Q: What is the starting design, and how does it sit on the target, TssJ, a lipoprotein of the bacterial type VI secretion system?

Target: MWGKGCAGALLAFGLCGCTGGLDPAMVPVEAKISGTVWFRGPWPPPDSLLDLRVVAFQVYPPTNVLEEVLGGRALFSERLPAAPSVERASYEITVPQPPMVFRYIIVAQQYGPDIFRHWRVIGVYTRDTVSYRPDSLWVEPGGVYPNVNIQVDFERLPPQPFP

Starting minibinder: DEFVRRIIRRQERLFDRAAGNESISEEDIMREFRRSLRALIRLLASIGTSEAGARERREIAQAIFDLLQLYQDFRVRRRRRRRRLQ

Co-folded model of the target and the binder:
């Protein structure tokens, strides 16, 4: 009947600076993912840019954006700016319950009115923009991961993982 | 439109109350959240795919993402409060 009773997460407490004071007893639990999305190539028509977000999935391949978010297996950023003049956008995702592994971090575009089905991947966090093999991100309590950058090339989209 | 705003405001108030009060169970919070989401999803499906409904579909889709954002923010707030009480 142990389940997770032997987890060492409680031993991860350490001295941690916080606020403008000295508060070493406070240890931040949530983690933060952030980075820059870079856009190249011709932007699609505005009527296919209904929403644009970074999505971090714990699973690969995911079933779809909404199902994985509802299932607690994905997190998403605020809406990204979507206009032809945009060359880059910063994003941030707060991870409320580390530790967590994200196996597929992407830029998702809602291209049509069906919010369950009309999403496509336009960029992948990867070390290899030829194969688009996704890179994993192992997120620890209090961790800050500021360089999770994603390239978007509208003329060469990554493989689409959604059924 | 008034229905959509009412759902959002009700759910936002629930998340705000639950973030400050750990005695509200996570299961109850999730049940209400899923009910709010299902209501909006059902409303979206009832409009269909015609061009005449395009504006309303966009507004409801945005509201669904507003609910999802409230949920993400709530999870952070509840974890911070739990840590402070420990």
């Amino acid at each position: 009947m142990w389940g997770k009773g032997c987890a060492g997460a409680l031993l991860a407490f350490g001295l941690c600076g916080c606020t403008g004071g000295l508060d070493p007893a406070m240890v931040p639990v949530e983690a933060k993912i952030s980075g820059t999305v870079w856009f190249r190539g011709p932007w699609p028509p505005p009527d296919s840019l209904l929403d644009l977000r970074v999505v971090a999935f714990q699973v690969y391949p995911p079933t779809n954006v909404l199902e994985e978010v509802l299932g607690g297996r994905a997190l998403f950023s605020e809406r990204l700016p979507a206009a032809p003049s945009v060359e880059r956008a910063s994003y941030e995702i707060t991870v409320p319950q580390p530790p967590m592994v994200f196996r597929y971090i992407i830029v998702a575009q809602q291209y049509g009115p069906d919010i369950f089905r009309h999403w496509r991947v336009i960029g992948v966090y990867t070390r290899d923009t030829v194969s688009y093999r996704p890179d994993s991100l192992w997120v620890e309590p209090g961790g800050v991961y500021p360089n999770v950058n994603i390239q978007v090339d509208f003329e060469r989209l990554p493989p689409q993982p959604f059924p | 439109d008034e229905f959509v705003r009412r759902i959002i405001r009700r759910q936002e108030r629930l998340f705000d109350r639950a973030a400050g009060n750990e005695s509200i169970s996570e299961e109850d919070i999730m049940r209400e959240f899923r009910r709010s989401l299902r209501a909006l999803i059902r409303l979206l499906a009832s409009i269909g795919t015609s061009e005449a409904g395009a504006r309303e579909r966009r507004e409801i889709a945005q509201a669904i993402f507003d609910l999802l954002q409230l949920y993400q923010d709530f999870r952070v707030r509840r974890r911070r409060r739990r840590r402070r009480l420990q």

A: The binder's helix 2 rests against target Leu70, Ile115 and Phe116, while helix 3 runs across target Phe76 toward Pro96. Structures and outcomes are all computed, not measured, by comparing predicted interfaces. Each trial mutates the baseline, the best binder so far.

Q: Where does Leu37 to Phe with Arg84 to Tyr stand? Leu37 touches target Leu70; Arg84 has no steady contact.

A: Predicted about level with the baseline, so neither is kept. Phe37 also reaches target Phe116, without evident benefit.

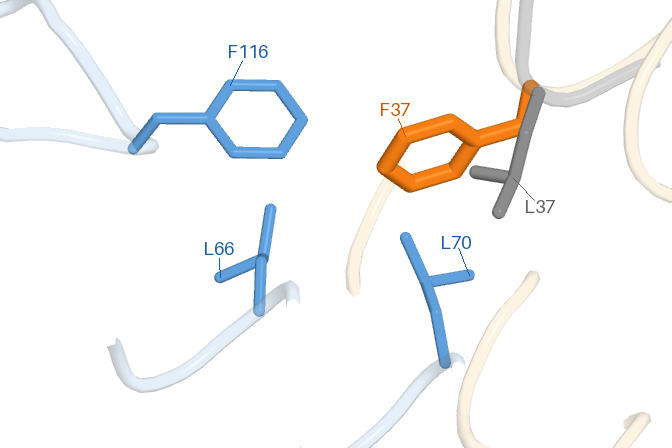
Leu37 to Phe near target Leu66, Leu70 and Phe116, with the old side chain gray, the new orange and target residues blue. Throughout, dashed lines are the polar contacts of just the one model drawn; some don't hold up in repeat predictions, and the text doesn't count them.

Q: Do Arg34 to Ile, Ile64 to Ala and Gln72 to Asn tighten or loosen binding? The originals respectively graze target Leu70, touch target Ile115 and hydrogen-bond to target Phe76's backbone.

A: Greatly loosened, the prediction suggests; the baseline stays. No reliable pose emerges, though shortening residues 64 and 72 may sacrifice packing and reach.

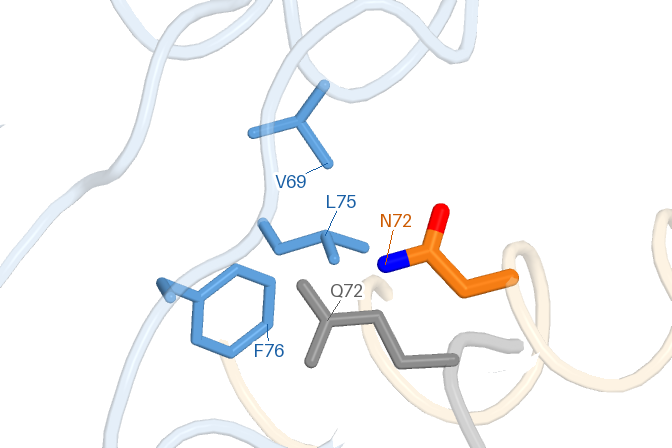
Gln72 to Asn near target Val69, Leu75 and Phe76.

Q: Do Gln62 to Asp, Gln69 to Arg and Asp73 to Phe make a better binder? Gln62 hydrogen-bonds to target Arg79, Gln69 touches target Phe76, and Asp73 lacks a steady partner.

A: Yes, a far better one in prediction; all three are kept. Asp62 forms salt bridges with target Arg53 and Arg79, and Arg69 with target Glu78, while Phe73 brushes target Thr94. Charge matching probably contributes, but the pose shifts and no mutation is isolated.

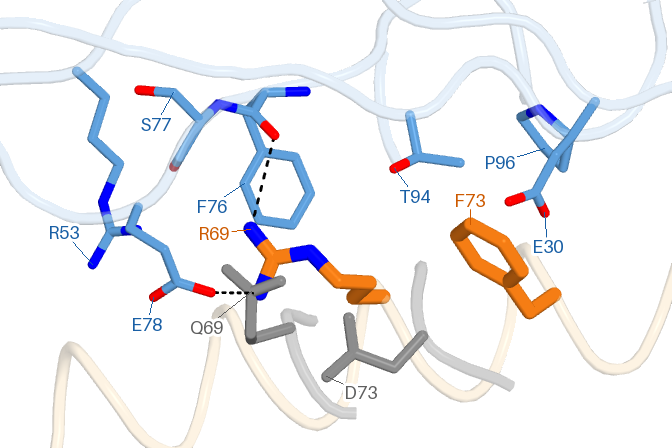
Gln69 to Arg and Asp73 to Phe near target Phe76, Glu78 and Thr94.

Q: Do Arg69 to Phe, Arg80 to Ile and Arg83 to Glu help or hurt? Arg69 pairs with target Glu78; the others only skim the target.

A: They hurt predicted binding badly and are dropped. Phe69 lies against target Glu78 without complementing its charge, and in the shifted pose Asp62 loses target Arg53. The missing salt bridges probably matter.

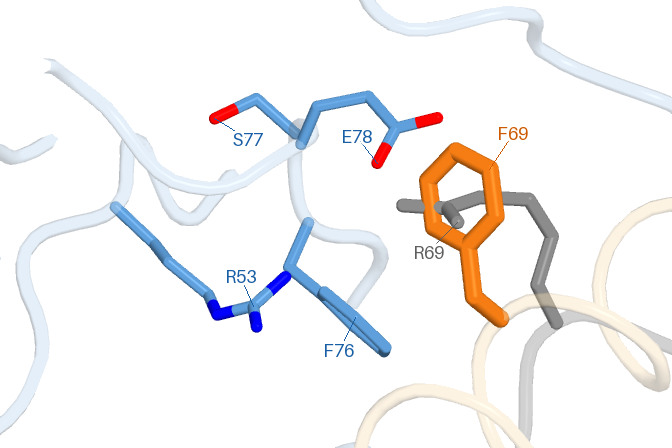
Arg69 to Phe near target Phe76, Ser77 and Glu78.

Q: Where does Gln72 to His with Arg80 to Glu land? Gln72 now hydrogen-bonds to the target backbone at Val69 and Ala74; Arg80 grazes target Glu30 and its neighbors.

A: Behind the baseline, as modelled, so both are discarded. His72 touches target Leu75 and Pro96, and Glu80 target Pro28. That packing may not repay the lost hydrogen bonds.

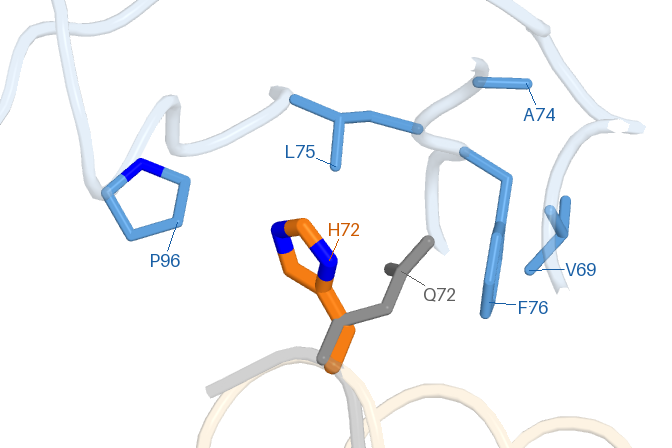
Gln72 to His near target Val69, Ala74, Leu75 and Pro96.

Q: Is binding tighter or looser with Phe65 to Asp and Arg80 to Tyr? Phe65 nestles among target Arg53, Leu66, Phe76, Ile115 and Trp119; Arg80 makes glancing contacts.

A: Predicted much looser, with no dependable pose; the baseline holds. Burying a carboxylate in that largely hydrophobic pocket is probably costly.

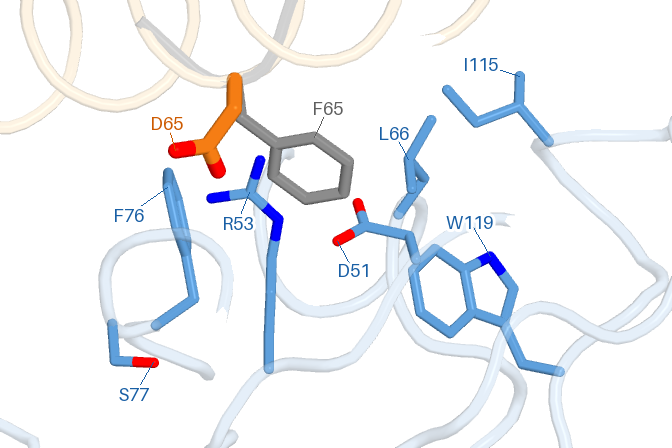
Phe65 to Asp, overlaid on the earlier pose, near target Arg53, Phe76 and Trp119.

Q: Do Gly48 to Pro and Val76 to Ala improve the binder? Loop residue Gly48 has no steady contact; Val76 touches target Pro96 and Gln97.

A: Yes, in the prediction, and both join the baseline. Ala76 keeps those contacts and Pro48 gains none, so contacts don't explain it. Proline may stiffen the loop, and alanine suits helices better than valine.

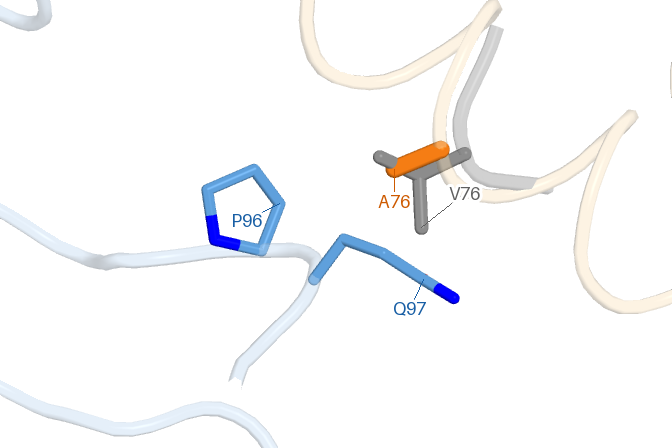
Val76 to Ala near target Pro96 and Gln97.

Q: Do Phe65 to Leu and Phe73 to Leu help or hurt? Phe65 occupies its pocket, and Phe73 now rests on target Thr94 and Pro96.

A: They hurt modelled binding greatly; neither stays. Leu65 loses target Arg53, Leu66 and Trp119, and Leu73 has no steady partner. Leucine seemingly lacks the ring's reach at one or both sites.

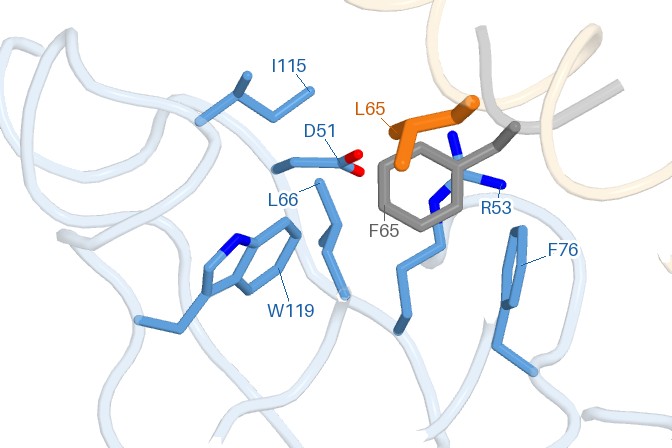
Phe65 to Leu near target Arg53, Leu66, Phe76 and Trp119.

Q: How does Leu37 to Tyr with Arg79 to Met compare? Leu37 now grazes target Leu70, and the binder's Arg79 touches target Gln97.

A: Predicted about level, leaving the baseline unchanged. Tyr37 settles against target Leu70, while Met79 only brushes target Gln97. Again, a ring at 37 brings no apparent advantage.

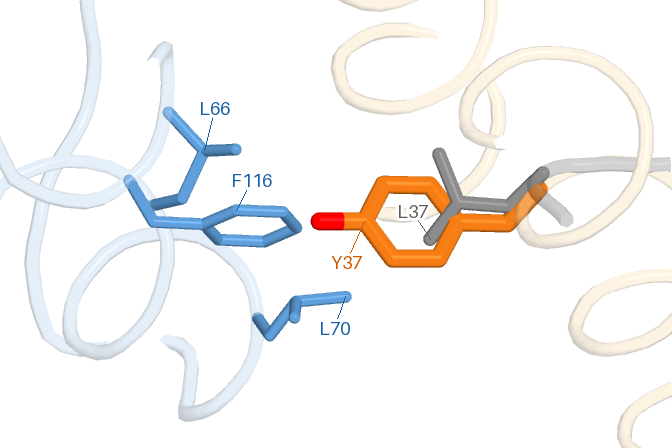
Leu37 to Tyr near target Leu66, Leu70 and Phe116.

Q: Do Ile64 to Glu and Leu68 to His tighten or loosen binding? Ile64 touches target Ile115; Leu68 touches target Val69, Leu70 and Phe76.

A: They are expected to loosen it sharply and are rejected. The pose is uncertain, but polar side chains probably suit this greasy patch poorly.

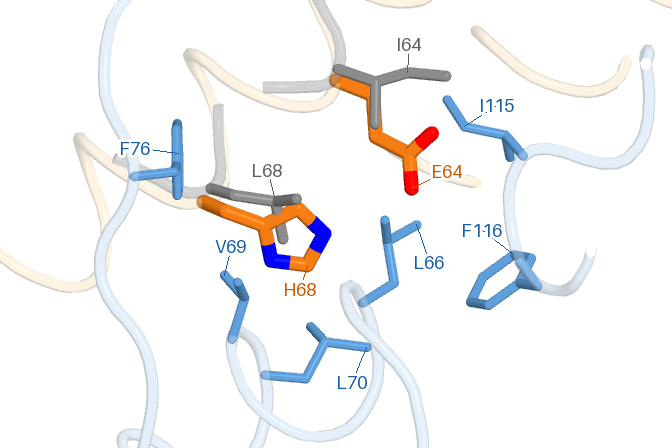
Ile64 to Glu and Leu68 to His, overlaid on the earlier pose, near target Val69, Phe76 and Ile115.

Q: Is the binder better with Phe33 to Val, Asp62 to Arg and Arg80 to Val? Phe33 touches target Leu70, Asp62 bridges target Arg53 and Arg79, and Arg80 now hydrogen-bonds to target Pro96 and Gln97.

A: No, it is predicted far worse; the baseline stands. Val33 hardly reaches target Leu70, Arg62 has no steady contact, and Val80 meets target Met26 and Pro28. Charge reversal beside the target's arginines plausibly compounds the other losses.

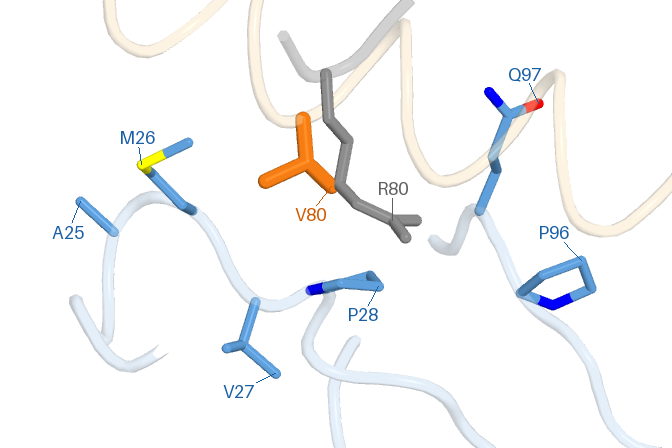
Arg80 to Val near target Met26, Pro28, Pro96 and Gln97.

Q: Do Glu22 to Pro and Ala39 to Glu help or hurt? Neither original steadily touches the target.

A: Predicted binding is about the same, so they aren't kept. The replacements also stay off the interface, which probably explains it.

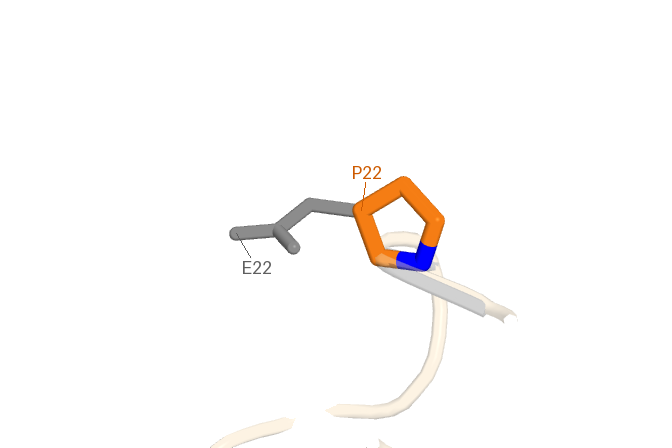
Glu22 to Pro, with the old binder overlaid on the new pose and no target residue close enough to draw.

Q: Where do Leu44 to Ser, Ile64 to Tyr and Tyr71 to Val leave the design? Leu44 and Ile64 touch target Ile115; Tyr71 skims target Leu70.

A: Far behind in prediction; none is retained. Ser44 loses target Ile115, as does Phe65 in the shifted pose, although Tyr64 touches target Leu66 and Ile115. Redistributing bulk may spoil the fit.

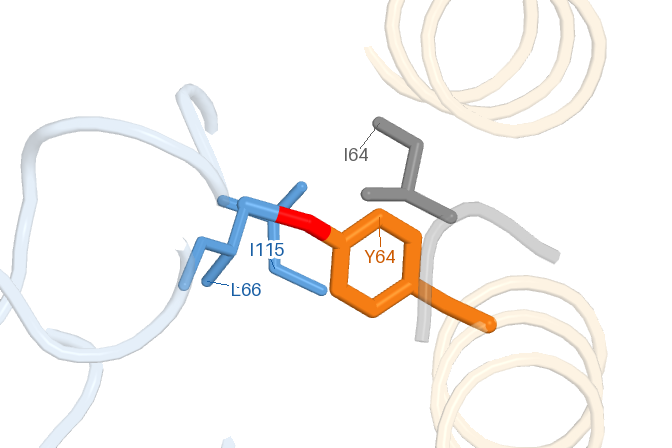
Ile64 to Tyr near target Leu66 and Ile115.

Q: With Arg58 to Asn and Arg69 to Tyr, is binding tightened or loosened? Arg58 contacts target Arg79; Arg69 bonds to target Glu78 and the target backbone at Ser77.

A: Loosened, by the look of the prediction, so both are dropped. Asn58 preserves its contacts, but Tyr69 merely grazes target Phe76 and Thr94. As with Phe69, losing the salt bridge is a likely cause.

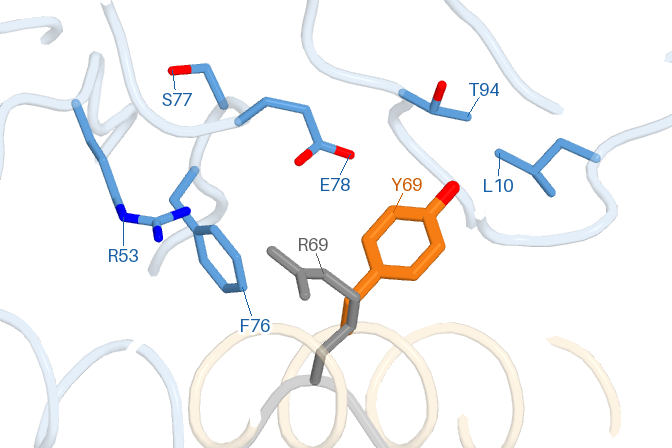
Arg69 to Tyr near target Phe76, Ser77 and Glu78.

Q: Do Arg34 to Leu and Ala61 to Thr make a better binder? Arg34 now has no steady contact; Ala61 brushes target Arg79 and Ile115.

A: Yes, as modelled, and both are kept. Leu34 stays off the interface, while Thr61 presses against target Ile115 and the pose shifts. Threonine may fill spare room, though its effect isn't isolated.

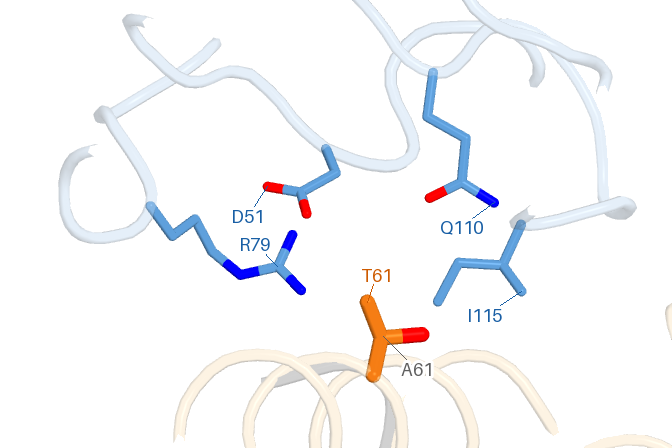
Ala61 to Thr near target Asp51, Arg79, Gln110 and Ile115.

Q: Which design is best overall?

A: That one, predicted to bind far better than the start. It carries Leu34, Pro48, Thr61, Asp62, Arg69, Phe73 and Ala76.

Final sequence: DEFVRRIIRRQERLFDRAAGNESISEEDIMREFLRSLRALIRLLASIPTSEAGARERREITDAIFDLLRLYQFFRARRRRRRRRLQ

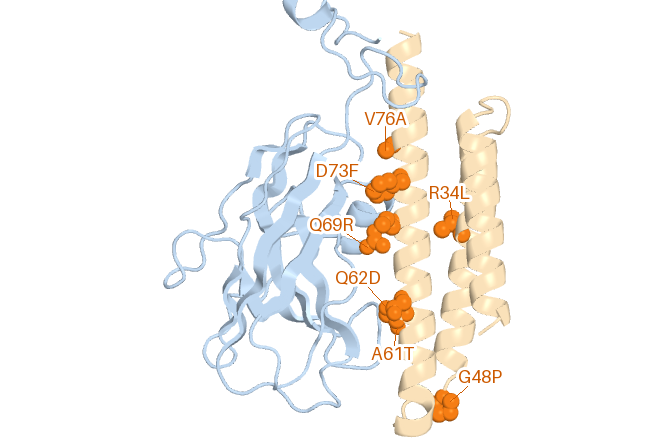
The final complex, with the target pale blue, the binder pale orange and changed side chains as orange spheres.

Q: What does this target want from a binder?

A: With the caveat that mutations come in groups, the predictions favor a hydrophobic center: an aromatic ring at binder position 65 against target Arg53, Phe76 and Trp119, aliphatic side chains at 44 and 64 against target Ile115, and leucine at 68 against target Val69 and Phe76.

Around it, they favor an acid at 62 facing target Arg53 and Arg79, arginine at 69 facing target Glu78, and glutamine at 72 for backbone hydrogen bonds. Binder Phe73 and Ala76 appear to suit the surface around target Pro96. The predictions disfavor shrinking the central side chains or making them polar, reversing the charge at 62, and trading the salt bridge at 69 for an aromatic ring.